# Substitutions in a minibinder against a TFIIB cyclin-like domain protein

The target is a transcription factor TFIIB cyclin-like domain-containing protein.

Target sequence: MYRASDRVDNEAWIELVEKACASLDLDEQTRSTAVDLFLSRAPDDDRGKRVAAAASLYAAGLIRGEERSQSAVADAMDVSRLSVQKRWKPILEDAGFSPPSW

Starting binder sequence: PSPALRRDIDRFFARAGEYLSPADLAEFQRLFMRMLPGKADEVAQIYREYAESGEEPDLDDLLDAIADAFRDAPAADRRGFGRLIRTIRRNMRQ

Co-folded model of the target and the binder:
Amino acid sequence: MYRASDRVDNEAWIELVEKACASLDLDEQTRSTAVDLFLSRAPDDDRGKRVAAAASLYAAGLIRGEERSQSAVADAMDVSRLSVQKRWKPILEDAGFSPPSW
Amino acid sequence: PSPALRRDIDRFFARAGEYLSPADLAEFQRLFMRMLPGKADEVAQIYREYAESGEEPDLDDLLDAIADAFRDAPAADRRGFGRLIRTIRRNMRQ
């Protein structure tokens, strides 16, 4: 769970996620899930926040059945695909989901 | 595929084969090669990213990345490939 102050403190990152969702043509439920995942586990530093936001967006797509590739999400968030790959499983697990094993 | 990609694929199969029976490895290779056309550039890009980062790819990360590359393959092929990935992961835990 996250506080209202967390949303204020991360407003710029939330806007970035929302813009990325729009560019990827993701629906409102996926966008909302991505923001919730990000705020639940936001790291303290800006570089870590960008990667966490990207991984949260990827994870939200998996949860909602609105999948986009790791590369597409990484491009939209200006991070490397490898950084997305390293972060999405822990985000799902912390939120109580079992990551797909393909 | 390019000589570099063929080398990377051969290494991937060797690593996966440590955790599969010979019959399962043959099926894994068959499904991979069946799904690779049209995705060779994406698979090659995965390996370029590791090379550029200087990181040695671990097998678990490669399985995720390659399965993601094949997300648009026919469902039966994806299910067969996914079963073998699960077998590999189960055997890695033992």
């Amino acid at each position: 769970m996250y506080r209202a102050s967390d949303r204020v403190d991360n407003e710029a990152w939330i806007e970035l996620v929302e813009k990325a969702c729009a560019s990827l043509d993701l629906d409102e439920q996926t966008r909302s899930t991505a923001v919730d995942l990000f705020l639940s586990r936001a790291p303290d530093d800006d570089r870590g926040k960008r990667v966490a936001a990207a991984a949260s967006l990827y994870a939200a797509g998996l949860i909602r059945g609105e999948e986009r590739s790791q590369s597409a999400v990484a491009d939209a968030m200006d991070v490397s695909r490898l950084s997305v790959q390293k972060r999405w499983k822990p985000i799902l697990e912390d939120a109580g989901f079992s990551p797909p094993s393909w | 595929p390019s000589p570099a990609l063929r080398r990377d694929i051969d290494r991937f199969f060797a690593r996966a084969g440590e955790y599969l029976s010979p019959a399962d490895l043959a099926e894994f290779q068959r499904l991979f090669m069946r799904m690779l056309p049209g995705k060779a550039d994406e698979v090659a890009q995965i390996y370029r990213e590791y090379a550029e980062s200087g990181e040695e790819p671990d097998l678990d990360d490669l399985l995720d990345a390659i399965a993601d590359a094949f997300r648009d393959a026919p469902a039966a092929d994806r299910r067969g490939f996914g079963r073998l990935i699960r077998t590999i992961r189960r055997n890695m835990r033992q």

All structures here are computer models, and every effect on binding is predicted from them rather than measured.

## Step 1: R71N

What does R71N, in a binder loop, do to the starting design?

Prediction: Binding is predicted to be much stronger. R71 rests against target S69, whereas the shorter, neutral N71 only grazes target E67, R68 and S69. New contacts appear elsewhere: binder D68 packs against target Y58, binder R78 forms a salt bridge with target E67, and binder R86 meets target S101. The benefit may therefore come from letting other residues settle. This variant becomes the reference, the best design so far, on which further substitutions are made and judged.

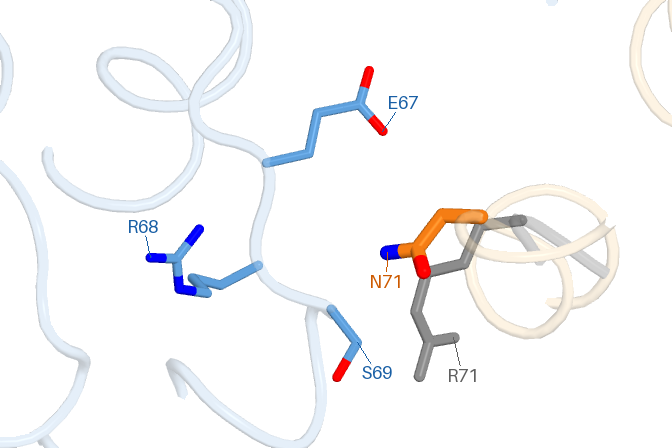
R71N near target E67, R68 and S69, with the old side chain in gray, the new one in orange and target residues in blue. In every panel, a dashed line is a polar contact in that particular model; a bond that most other predictions lack is treated as absent in the text.

## Step 2: D64W

How does D64W, in binder helix 3, compare with the reference?

Prediction: The substitution is computed to be unfavorable. D64 hydrogen-bonds to target Q85 and W102 and forms a salt bridge with target K89. Tryptophan trades these bonds for packing against target W88, K89, P100 and W102, while binder R86 loses its hydrogen bond to the target W102 backbone. The added packing apparently does not repay the polar losses.

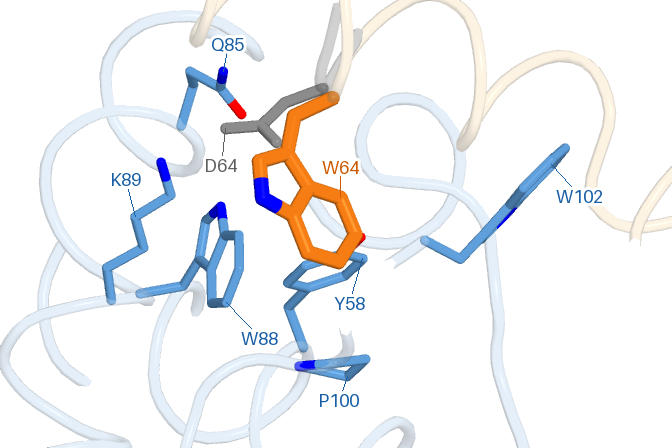
D64W among target Q85, W88, K89, P100 and W102.

## Step 3: D64W and R89K

What happens when D64W comes with R89K, in binder helix 4?

Prediction: The pair gives a poorer predicted binder. W64 now hydrogen-bonds to target Y58 and lies against target L62, W88, P100 and W102. However, binder K89 only brushes target W102, lacking the arginine's bond to the target S101 backbone. Binder D61, R78 and R86 also lose polar contacts, which may outweigh the gains.

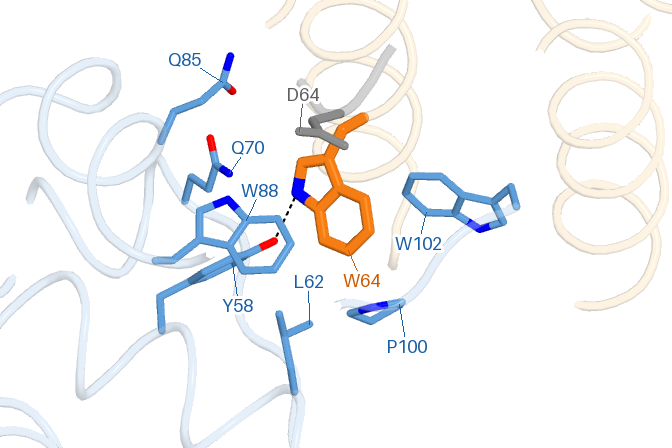
D64W with target Y58, L62, W88, P100 and W102.

## Step 4: A65E

What is the effect of A65E, in binder helix 3?

Prediction: It is predicted to destabilize the complex greatly. A65 sits at the edge of contact with target R81, so a negative charge might seem welcome. Yet the variant cannot be placed reliably on the target, leaving no contacts to explain the result.

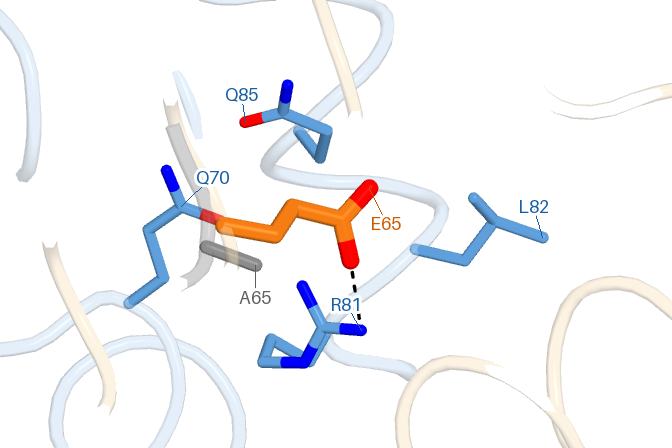
A65E near target Q70, R81, L82 and Q85.

## Step 5: Y47F and D64W

How does D64W fare alongside Y47F, in binder helix 2?

Prediction: Predicted binding is weaker. Neither tyrosine nor phenylalanine at binder position 47 keeps a contact with the target. W64 again bonds to target Y58 and packs among target L62, W88, P100 and W102. The loss of the aspartate's polar bonds is a plausible cost, as in step 2.

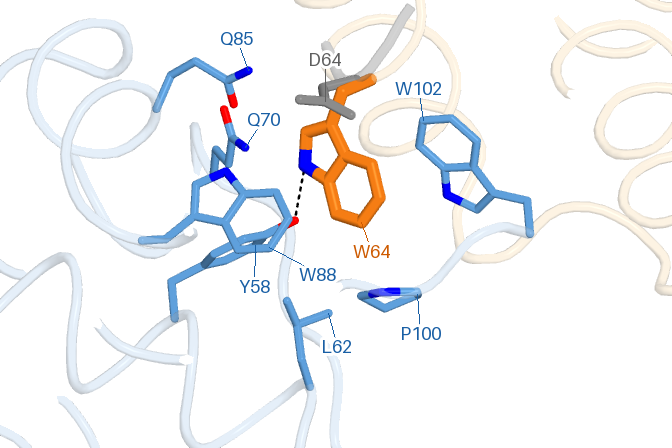
D64W beside target Y58, L62, W88, P100 and W102.

## Step 6: D60E

What follows from D60E, which lengthens an acidic side chain in binder helix 3?

Prediction: The variant is a far poorer predicted binder. D60 forms a salt bridge with target K89, while the E60 variant has no dependable modelled arrangement. Since the charge is unchanged, side-chain length may matter here.

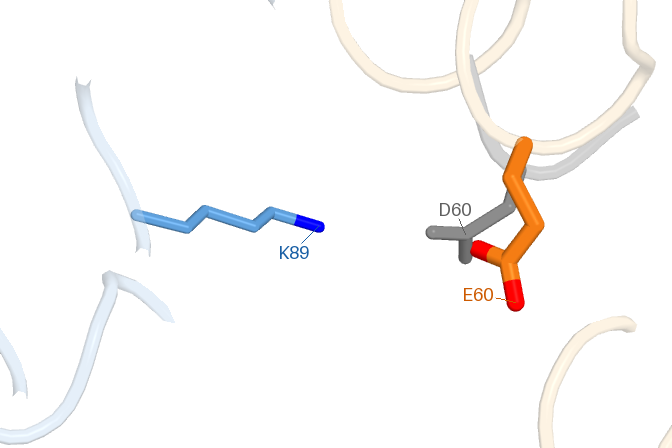
D60E next to target K89.

## Step 7: R89P

How does the complex respond to R89P, in binder helix 4?

Prediction: The substitution is predicted to destabilize it. Binder R89 lies near the like charge of target K89 but hydrogen-bonds to the target S101 backbone. Proline removes both the repulsion and the bond, and makes no lasting contact. Lacking a backbone NH, it may also disturb the helix.

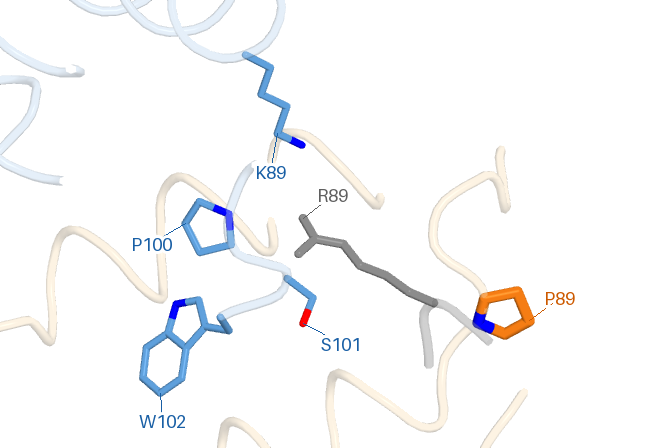
Binder R89P near target K89, P100, S101 and W102.

## Step 8: D68N and R86Y

What do D68N and R86Y, in binder helices 3 and 4, do together?

Prediction: They are computed to be highly unfavorable. In the reference, D68 hydrogen-bonds to target Y58 and the target Q70 backbone, and R86 bonds to the target W102 backbone. The variant's position is uncertain, and the cost cannot be assigned to either substitution alone.

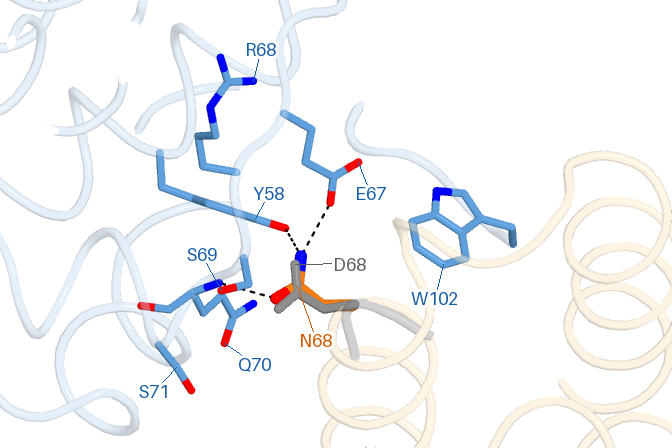
D68N with target Y58, S69, Q70 and W102.

## Step 9: D64L

What does D64L, a hydrophobic replacement in binder helix 3, do?

Prediction: Predicted binding is much weaker. Leucine cannot reproduce the aspartate's bonds to target Q85, K89 and W102, and it lacks tryptophan's broad ring and hydrogen-bond donor. That may explain the result, though no trustworthy complex emerges to show it.

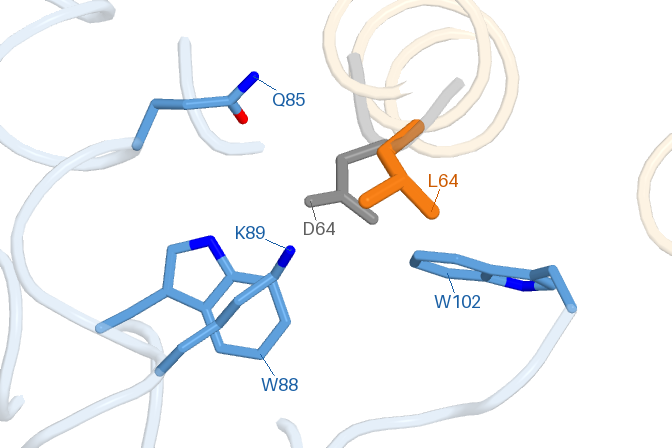
D64L among target Q85, W88, K89 and W102.

## Step 10: D64W and A65E

The reference still carries only R71N. What happens when D64W and A65E are added together?

Prediction: The pair is predicted to stabilize the complex, although each is unfavorable alone. W64 hydrogen-bonds to target Y58 and packs against target L62, W88, P100 and W102. E65 reaches farther than alanine, forming a salt bridge with target R81 and touching target Q85. Binder R78 loses its salt bridge and binder R86 its contact with target S101, but binder R89 no longer sits close to target K89.

One reading is that E65 replaces the acidic anchor given up at position 64, while the tryptophan holds the helix where E65 can pair. This variant becomes the reference.

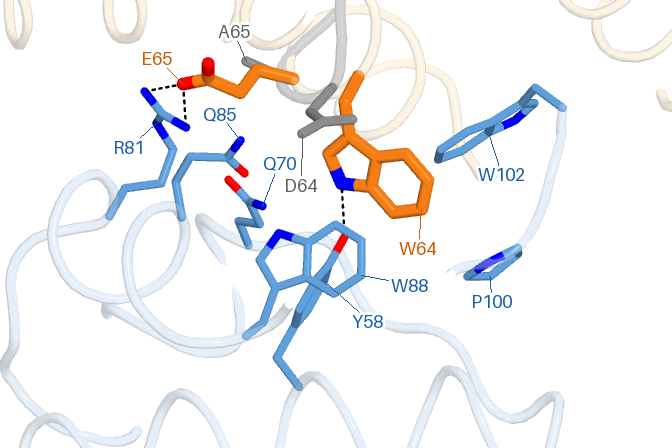
D64W and A65E with target Y58, R81, Q85, W88, P100 and W102.

## Step 11: R89K

With W64 and E65 in place, what does binder R89K do?

Prediction: It gives a better predicted binder and is carried forward. Binder R89 has no persistent target contact in the reference, and the lysine only skims target S101 and W102. Binder R86 even loses its bond to the target W102 backbone, so the contacts do not explain the gain.

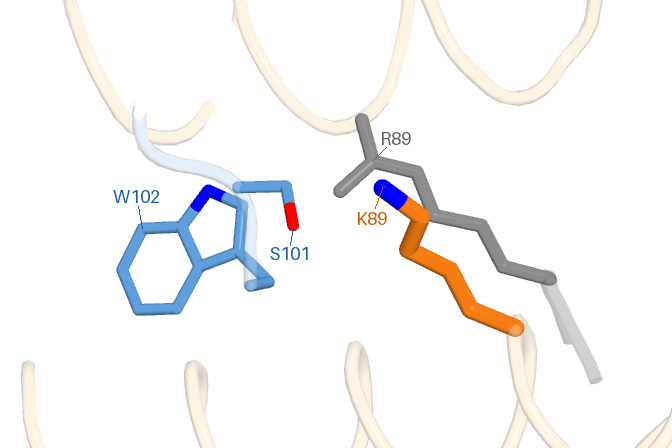
Binder R89K beside target S101 and W102.

## Step 12: D8S, N71R and T87R

What comes of combining D8S in binder helix 1, the loop reversion N71R, and T87R in helix 4?

Prediction: The trio is computed to be favorable and joins the reference. Binder positions 8 and 87 make no steady target contact before or after. N71 rests on target S69, whereas R71 lies against target E67 and W102. Binder D61 gains a salt bridge with target K89, and the binder's own K89 gains a hydrogen bond to the target S101 backbone. These contacts may help, but no single substitution can take the credit.

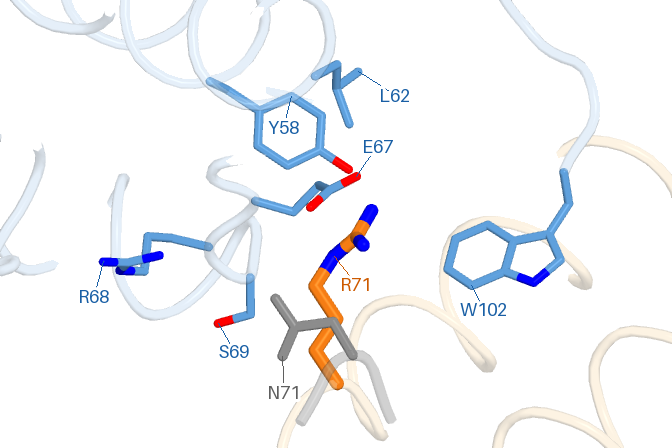
N71R near target E67, R68, S69 and W102.

## Step 13: E49R and A67M

How do E49R, in binder helix 2, and A67M, in helix 3, affect the complex?

Prediction: They are predicted to destabilize it severely. E49 forms a salt bridge with target R81, and the small A67 fits against target W102. Charge repulsion and crowding are both plausible causes, but the variant has no reliable placement and neither substitution is tested alone.

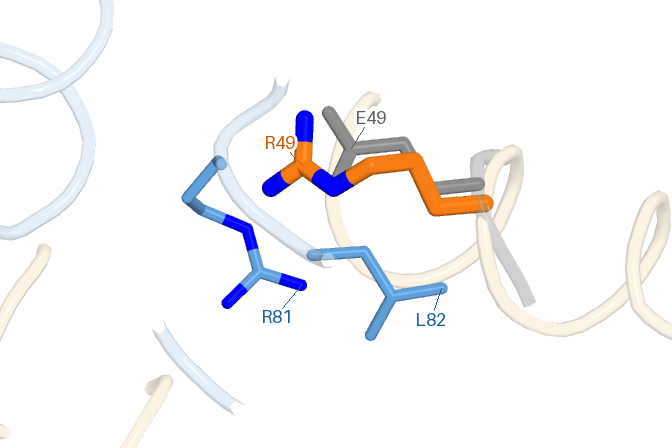
E49R near target R81 and L82, with the variant laid onto the earlier design's pose.

## Step 14: E49Y, D68S and K89Q

What happens with E49Y, D68S and K89Q, spread across binder helices 2, 3 and 4?

Prediction: Predicted binding is far weaker, and the binder sits differently. Y49 gives up the salt bridge with target R81 and instead meets target E67, R68 and S69. S68 exchanges the bonds to target Y58 and Q70 for one to the target L62 backbone, and Q89 loses hold of target S101. Removing three polar anchors at once may be what shifts the binder.

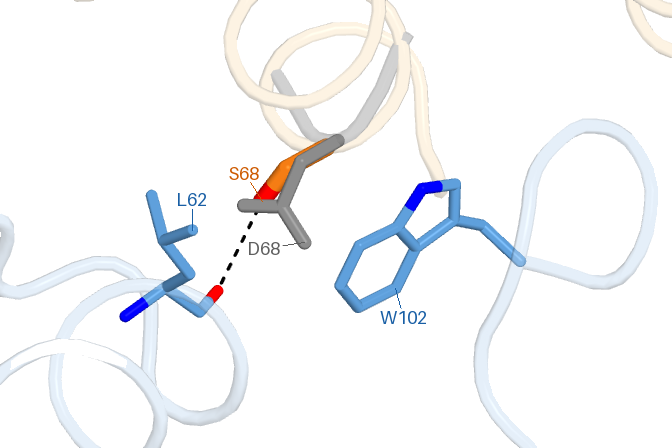
D68S near target L62 and W102, with the old binder laid onto the new pose.

## Step 15: A51R, W64D and P74S

How does the reversion W64D fare with A51R, in binder helix 2, and P74S, in a loop?

Prediction: The result is a much poorer predicted binder, with no well-defined complex. Binder A51 and P74 have no lasting target contacts, whereas W64 has an extensive set. Losing the tryptophan is the likeliest cause, though this step does not isolate it.

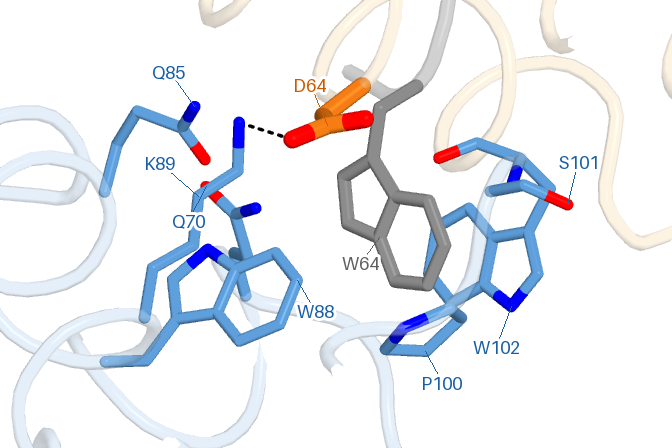
W64D among target Q85, W88, K89, P100 and W102.

## Step 16: W64D

What does W64D do on its own?

Prediction: It is computed to be strongly unfavorable. W64 bonds to target Y58 and covers target L62, W88, P100, S101 and W102, a largely nonpolar surface that a small, charged aspartate could not span. The variant cannot be positioned with confidence. Aspartate serves well beside A65 earlier, so its effect depends on context. As in step 4, adjacent acids at binder positions 64 and 65 may be a poor combination.

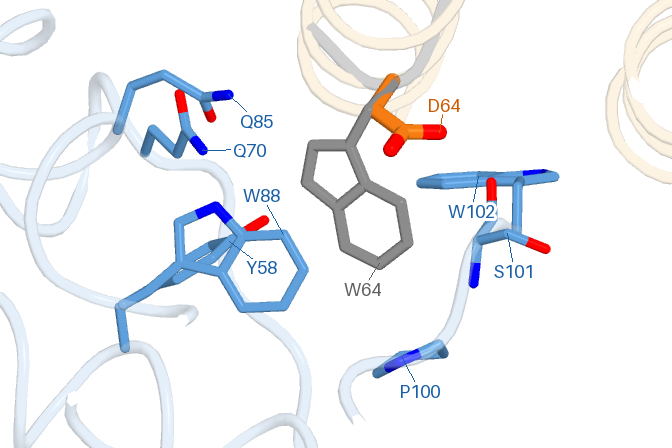
W64D near target Y58, W88, P100 and W102, with the variant laid onto the earlier design's pose.

## The final design

The best design is the reference from step 12, a far better predicted binder than the start, with a confidently modelled interface. It carries D8S, D64W, A65E, T87R and R89K, and position 71 is arginine again.

Final binder sequence: PSPALRRSIDRFFARAGEYLSPADLAEFQRLFMRMLPGKADEVAQIYREYAESGEEPDLDDLLWEIADAFRDAPAADRRGFGRLIRRIKRNMRQ

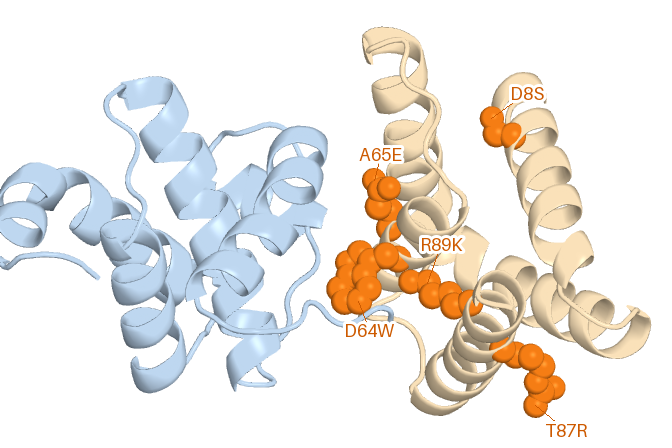
The whole final complex, with the target in pale blue, the binder in pale orange and side chains that differ from the start as orange spheres.

## What this target wants from a binder

The predictions favor an interface centered on binder helix 3, with tryptophan at 64 bonding to target Y58 and packing against target L62, W88, P100 and W102. It pays off together with glutamate at 65, which pairs with target R81.

Around this core, the favored design meets the target's positive charges with acids: binder E49 with target R81, binder E55 with target K86, and binder D60 and D61 with target K89. Binder D68 bonds to target Y58 and Q70, while binder I46 and Y50 pack against target R81 and L82. Binder A67, R71, I85 and R86 surround target W102, and lysine suits binder position 89 once W64 and E65 are present.

The predictions disfavor W64 or E65 without its partner, leucine at 64, glutamate at 60 and proline at 89. Combinations that replace binder E49 or D68 also fare badly, though neither position is tested alone.